Mutating a minibinder against an ABM domain-containing protein from Chloroflexota

Target sequence: MAIRLIVHLQALPGKQEEMVDAYRKRVKEVRSEPGCIDFRAFQDIENPDQIVLIEGWESQESLTVHGSVPKDPSATDPQSLRTAVGHERYEYE

Starting binder: GKKKLSEEELKKKIEELKKEAEELAKEKGYKNVTVRVYILDRPKKNKRYIFFAFKDKDTGELVLIVLYKFKDLNNLDDPEVTFYTPNNNYDSQ

The predicted pose of the binder on its target:
Amino acid sequence: MAIRLIVHLQALPGKQEEMVDAYRKRVKEVRSEPGCIDFRAFQDIENPDQIVLIEGWESQESLTVHGSVPKDPSATDPQSLRTAVGHERYEYE
Amino acid sequence: GKKKLSEEELKKKIEELKKEAEELAKEKGYKNVTVRVYILDRPKKNKRYIFFAFKDKDTGELVLIVLYKFKDLNNLDDPEVTFYTPNNNYDSQ
């Protein structure tokens, strides 16, 4: 069963550009992970301080493995630049 | 020296690590499990991660990840070993 995630993110005040730059790098790294079907970030054209992530994972197992990938302590954590304001999860095949 | 692992050498190493991971899982009480291997390479950082994901045969739930972290894509000696359980808090977006 494949997993579709749609994640709504809001940049912290004054952090819009940093958040967008961080996600440009993050999407490339996540796409190289095993079982990642797609991982894309979309900036809201009317609210440019908001990003929607659209993710595809082959299985819950691959999504859980993704959660176990070590963070790079030398890089800015994108989570430090934004709040999660909502998410949707769909099982699909 | 410039030593590059062959596909055959990598396959042999993965089988050795799989057996080790199975013993570690058994020592932690995970006896009725199947295992799947996941590989993540970070060439720009010269790093390799090998994940052994263990599922309970009866429930199909992932119960343990044994993670081997390597400092070098072409040298699999002396990896760091860590363990993850899926019921830990995690935020990966």

Every structure and binding outcome here is a computed prediction, and nothing was measured.

1. Binder Ala53, in the second strand, only grazes target Glu61 and Val65. Is A53V harmful or helpful? Helpful, the prediction suggests. Val53 rests against Glu61, probably because its branched side chain, well suited to a strand, spans a gap that alanine leaves open. This variant becomes the parent sequence, the best so far and the basis for the next trial.

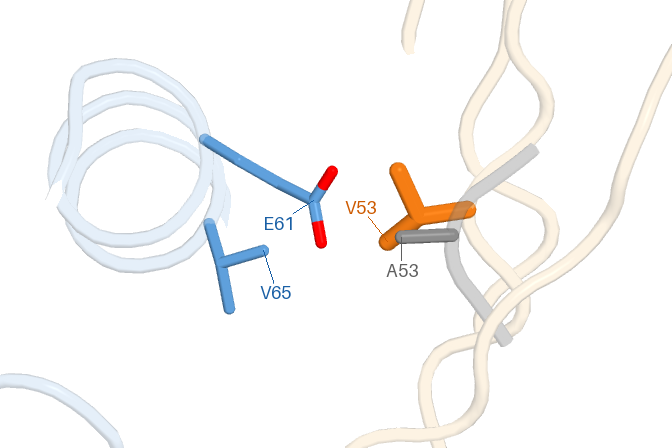
A53V beside target Glu61 and Val65, with the old side chain gray, the new one orange and target residues blue. Only one of the repeated predictions is pictured each time, with dashes for its possible hydrogen bonds; the text follows the consensus of the predictions, so the two can differ.

2. Binder Tyr49, in the second strand, lies against target Pro70, while Ser92 in the tail hydrogen-bonds through its backbone to target Arg26. Is Y49F/S92N better, worse or a tie? Better, as modelled. Phe49 keeps the proline contact. Asn92 keeps the Arg26 bond, nestles against target His66 and Gly67, and hydrogen-bonds to the backbone of both and of Val69. Binder Tyr90 also gains target Leu63. The new amide may anchor the tail, though neither mutation is tested alone. Both join the parent sequence.

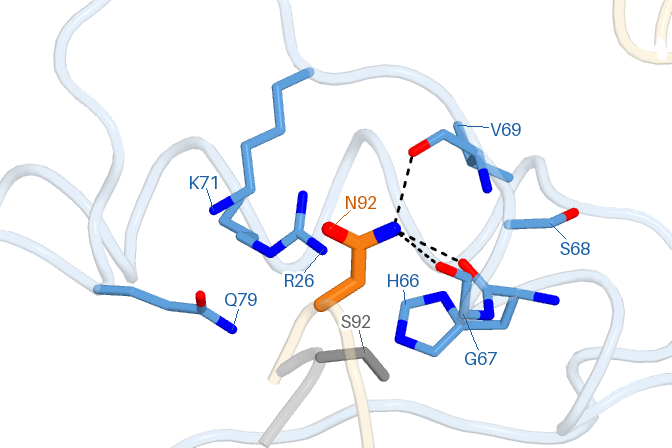
S92N with target Arg26, His66, Gly67 and Val69.

3. Binder Tyr90 sits against target Leu5, Leu63, His87 and Arg89. The binder's last residue, Gln93, touches target Val7, hydrogen-bonds to His66, and uses its backbone to bond to Tyr23, Gln79 and Arg82. Is Y90H/Q93N affinity-enhancing, affinity-reducing or affinity-neutral? It is predicted to reduce affinity. His90 finds no lasting contact, Asn93 trades Val7 for target Phe39, Leu53 and Glu55, and binder Asn92 loses its bond to target Gly67. Either smaller side chain could be loosening the tail, and both are discarded.

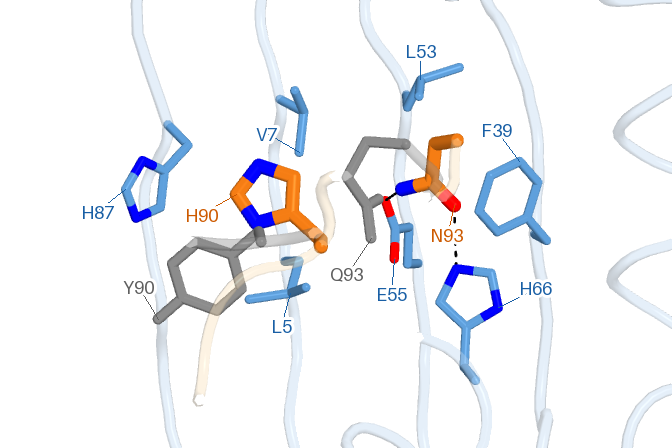
Y90H/Q93N among target Leu5, Val7, Phe39, Leu53, Glu55 and His87.

4. With Tyr90 left in place, binder Gln93 again starts out against target Val7 and bonded to His66. Does Q93N alone harm or help? It harms predicted binding and is dropped. Asn93 touches target Phe39 and Leu53 and bonds to Glu55 and His66, but gives up Val7 and Gln79. The bond from binder Asn92 to target Gly67 goes too, and binder Arg42 lies near the like-charged target Arg26. An amide one carbon shorter seems to find its partners at a cost to the surrounding fit.

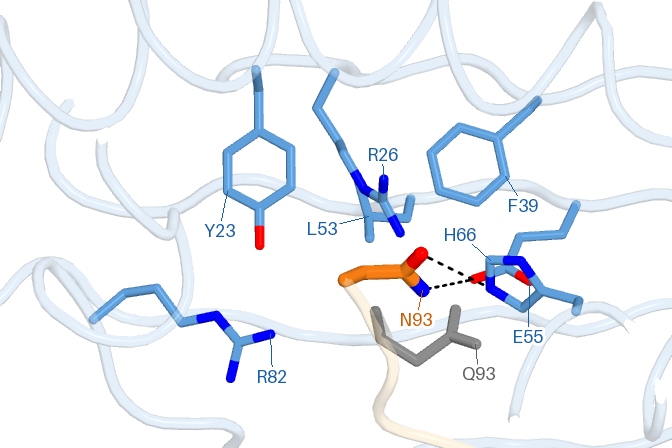
Q93N with target Phe39, Leu53, Glu55 and His66.

5. Binder Arg42, in the first strand, forms a salt bridge with target Glu33, and binder Phe49 rests on target Pro70. Is R42G/F49M better, worse or a tie? Far worse in the prediction, which no longer places the binder reliably. Glycine removes a charge pair and tends to weaken strands, while methionine replaces a flat ring with a flexible chain. Either could be responsible, and neither is kept.

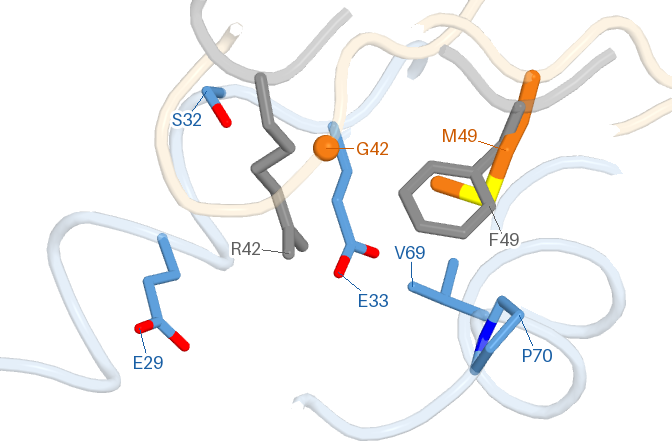
R42G/F49M near target Glu29, Ser32, Glu33 and Pro70.

6. Binder Arg36, in the first strand, pairs with target Glu61, while binder Gln93 contacts target Val7 and His66. Does R36K/Q93R enhance affinity, reduce it or leave it unchanged? The model expects a reduction, so the parent sequence stays. Lys36 hardly reaches Glu61. Arg93 makes a salt bridge with target Glu55 but leaves Val7 and His66, and the tail loses its Tyr90 contact with target Leu63 and its Asn92 bond to target Gly67. The new charge pair apparently cannot repay these losses, though the two mutations' effects cannot be separated.

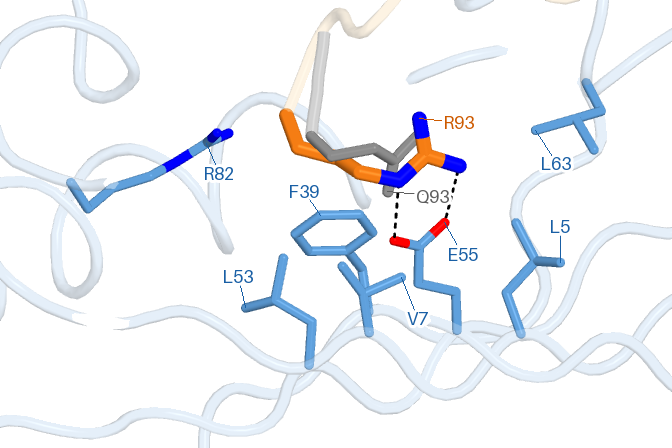
Q93R with target Val7, Phe39, Leu53 and Glu55.

7. Binder Leu67, in the third strand, touches target Pro70, and binder Tyr90 covers target Leu5, Leu63, His87 and Arg89. Is L67E/Y90D harmful or helpful? Very harmful, by prediction: no dependable binding arrangement emerges, and the pair is rejected. Both mutations put a carboxylate where there was nonpolar contact. Shielding such charges from water is probably costly, but this trial cannot say which matters more.

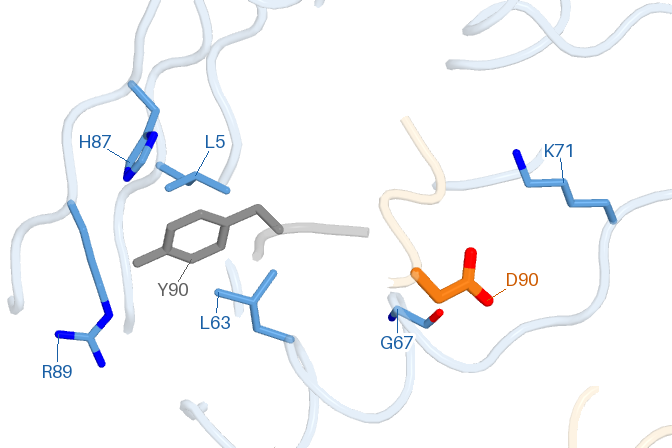
Y90D overlaid on the parent sequence's pose, near target Leu5, Leu63, His87 and Arg89.

8. Binder Asp91, in the tail, lies against target Gly67. Does D91Y come out better, worse or tied? Worse, as computed, and it is set aside. Tyr91 reaches target Leu5 and hydrogen-bonds to His87, but its neighbors shift: Tyr90 loses His87, Asn92 loses its bond to target Gly67, and Gln93 moves from target Val7 toward Phe39, Leu53 and Glu55. Replacing the small acid appears to rearrange the whole tail.

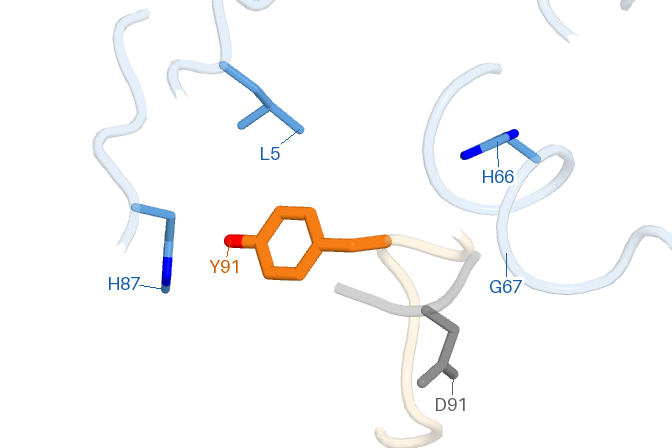
D91Y with target Leu5, His66, Gly67 and His87.

9. The parent sequence still has Asp91 against target Gly67. Is D91H affinity-enhancing, affinity-reducing or affinity-neutral? Affinity-reducing, in the model, so aspartate stays. His91 merely brushes target Gln79. Once more, binder Asn92 loses its bond to target Gly67 and binder Gln93 leaves target Val7. Two different rings causing the same disturbance suggests that aspartate's size or charge helps set the tail's shape.

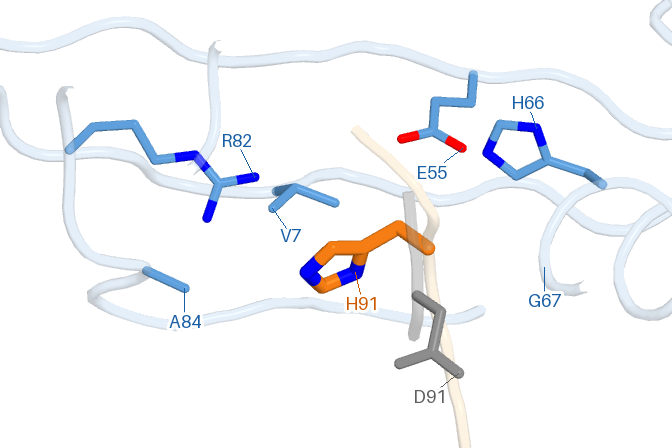
D91H near target His66, Gly67, Arg82 and Ala84.

10. Binder Asp91 touches target Gly67, and binder Asn92 bonds to target Arg26, His66, Gly67 and Val69. Would D91S/N92S harm or help? It is predicted to harm, and is not kept. Ser91 only skims target Gln79, and Ser92 only skims His66. Binder Tyr90 loses target Leu63, and binder Gln93 loses target Val7. Serine may be too short to replace the asparagine's bonds, although the loss of aspartate could also explain the result.

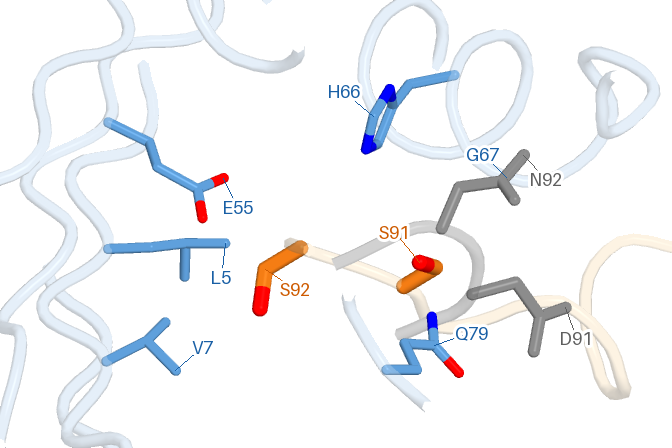
D91S/N92S near target Val7, His66, Gly67 and Gln79, with the old binder overlaid on the new pose.

11. Binder Tyr38, in the first strand, lies against target Pro34, Glu61 and Val65 and hydrogen-bonds to Glu61. Is Y38F better, worse or a tie? Better, according to the prediction. Phe38 gives up the hydrogen bond but keeps the packing and adds target Ser62, while binder Leu62 gains target Gln60. Without its hydroxyl, the ring may settle more snugly against this target helix. Y38F enters the parent sequence.

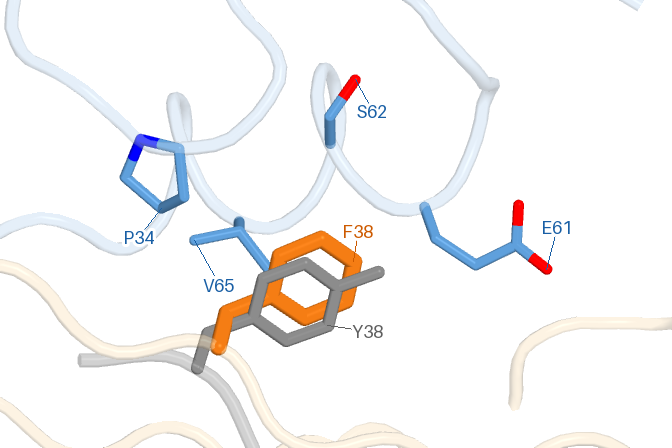
Y38F with target Pro34, Glu61, Ser62 and Val65.

12. Binder Leu67 rests on target Pro70. Is L67E, on its own, affinity-enhancing, affinity-reducing or affinity-neutral? Strongly affinity-reducing, as predicted here, and it is discarded. Glu67 makes only glancing contact with target Ser68 and Pro70. Binder Lys69 also leaves Pro70, and binder Tyr90 loses target Leu63 and Arg89. The proline ring probably needs nonpolar cover, which a carboxylate cannot supply. This mutation could account for much of trial 7, leaving the effect of Y90D unknown.

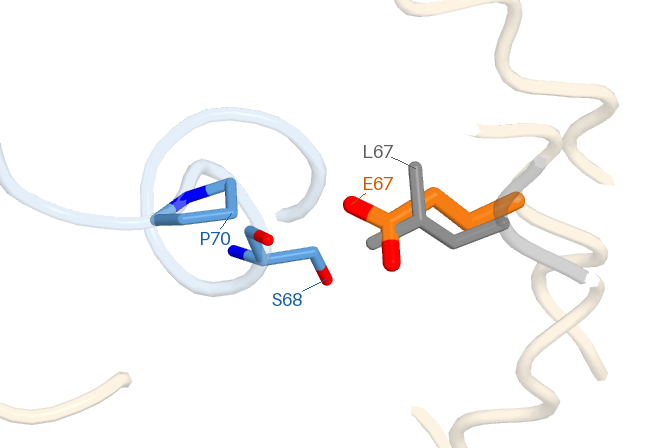
L67E beside target Ser68 and Pro70.

13. Binder Phe51, in the second strand, sits against target Val65, Ser68 and Val69. Is F51Y harmful or helpful? Severely harmful, the model suggests, with no trustworthy placement of the binder. There are no new contacts to inspect, but a hydroxyl pushed toward the valines may lack both room and a bonding partner. Phe51 stays.

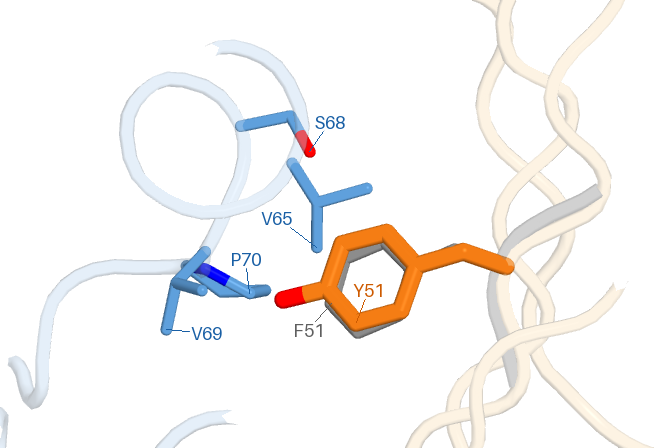
F51Y overlaid on the parent sequence's pose, near target Val65, Ser68, Val69 and Pro70.

14. Binder Leu67 still covers target Pro70. Does L67R rank better, worse or level? Worse in the prediction, though less so than L67E, and leucine is retained. Arg67 keeps the proline contact and hydrogen-bonds to the backbone of target Ser68. However, binder Phe51 loses Ser68, binder Lys69 loses Pro70, and binder Asp91 loses a backbone bond to target Gln79. Arginine's long carbon stem may partly imitate leucine, but neither charge seems to suit this spot.

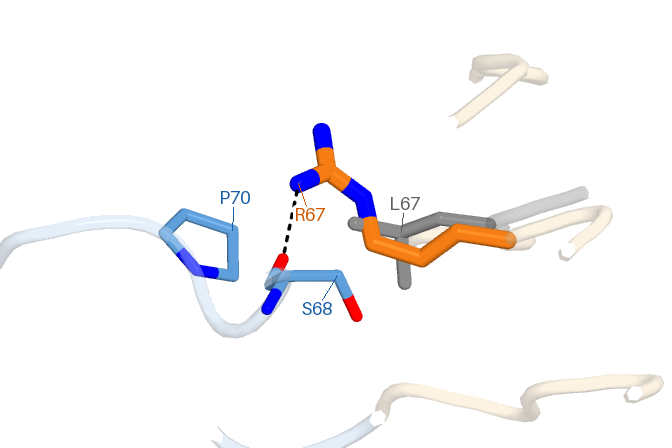
L67R beside target Ser68 and Pro70.

15. Binder Lys45, in a loop, forms salt bridges with target Glu29 and Asp72. Does K45Q enhance affinity, reduce it or leave it unchanged? Predicted affinity is about the same, so the parent sequence stands. Gln45 hydrogen-bonds to Asp72 in place of the charge pairs. Salt bridges on a flexible loop often compete with water, which may explain why a neutral polar residue does about as well.

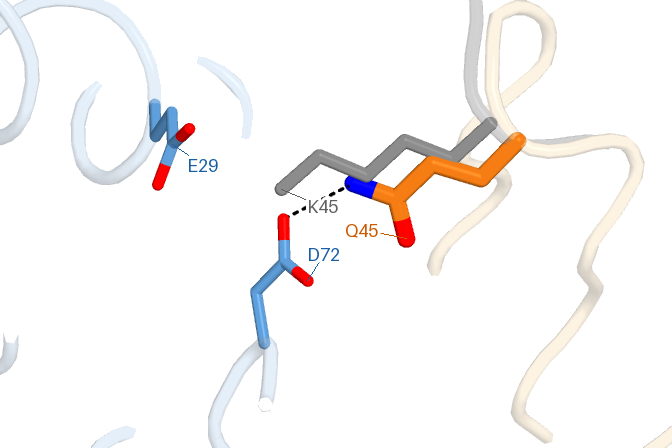
K45Q with target Glu29 and Asp72.

16. In the parent sequence that now carries Phe38, binder Gln93 touches target Leu5, Val7 and Glu55 and bonds to His66. Is Q93N harmful or helpful here? Harmful, as modelled, and it is dropped. Asn93 bonds to target Glu55 and His66 but exchanges Leu5 and Val7 for Phe39 and Leu53. Binder Asn92 gains contact with His66, and binder Asp91 swaps a backbone bond to target Arg82 for a salt bridge, without rescuing the result. Every replacement at position 93 loses Val7, suggesting that glutamine has the right reach.

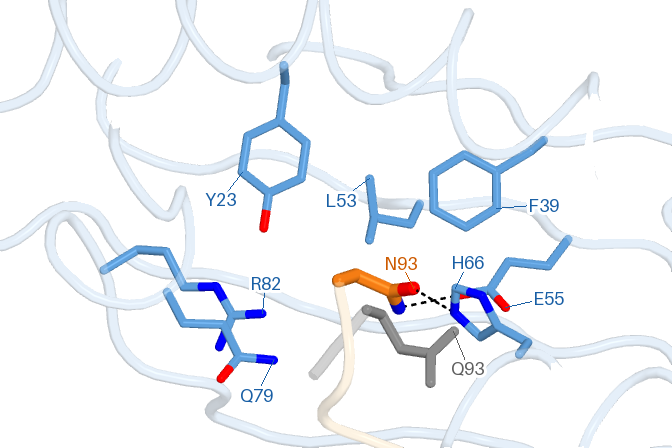
Q93N with target Phe39, Leu53, Glu55, His66 and Arg82.

17. Binder Glu8, in the first helix, has no persistent contact with the target. Is E8K better, worse or a tie? A predicted tie, and it is not adopted. Lys8 makes no lasting contact either, so the charge reversal is probably too far from the interface to matter.

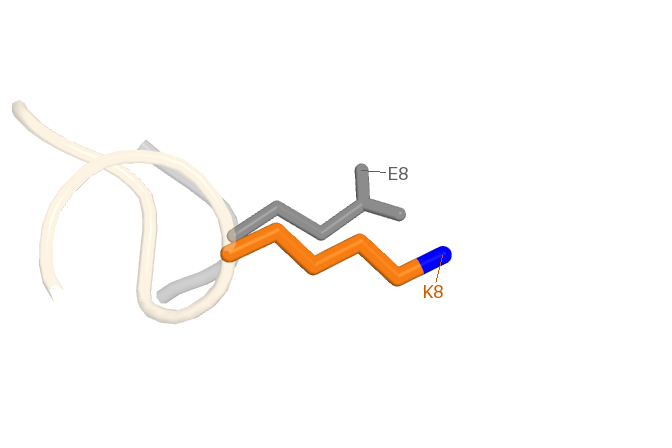
E8K, with no target residue near enough to be drawn.

The best design is the one from trial 11, carrying Y38F/Y49F/A53V/S92N. It is predicted to bind far better than the starting binder, with a confidently modelled interface.

Final binder: GKKKLSEEELKKKIEELKKEAEELAKEKGYKNVTVRVFILDRPKKNKRFIFFVFKDKDTGELVLIVLYKFKDLNNLDDPEVTFYTPNNNYDNQ

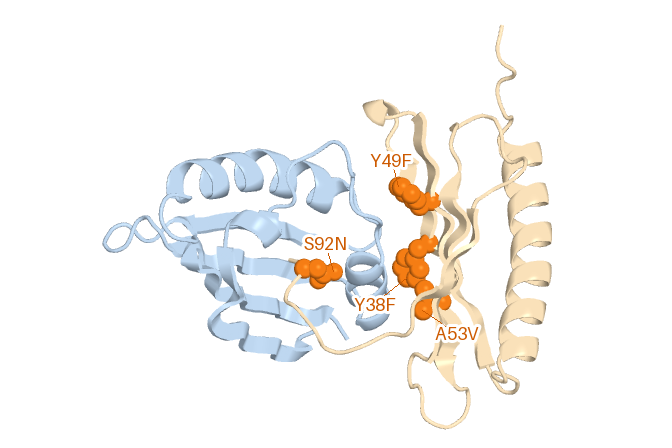
The final complex, with the target pale blue, the binder pale orange and the side chains that differ from the start as orange spheres.

The predictions favor a largely nonpolar strand surface laid over target Pro34 and the stretch from Glu61 to Pro70. Binder positions 38 and 51 prefer phenylalanine to tyrosine, position 53 prefers valine to alanine, and position 67 prefers leucine to either charge, especially a negative one. Phe49 also covers Pro70, and binder Leu40, Leu62 and Ile65 add packing that no trial tests. Nearby, binder Arg42 pairs with target Glu33 and is prudently kept, though it is never changed alone. Binder Lys45 can give way to glutamine with little predicted effect.

The predictions also favor a precisely fitted tail: Tyr90 against target Leu5, Leu63, His87 and Arg89, a small acidic Asp91, Asn92 bonded to the backbone of target Gly67, and Gln93 reaching target Val7 and His66 while its backbone holds Tyr23 and Arg82. The evidence is most direct for positions 91 and 93, since 90 and 92 change only alongside other mutations. The changes to avoid are a hydroxyl at 51, a charge at 67, a ring at 91 and a shorter amide at 93, even where they offer a new hydrogen bond.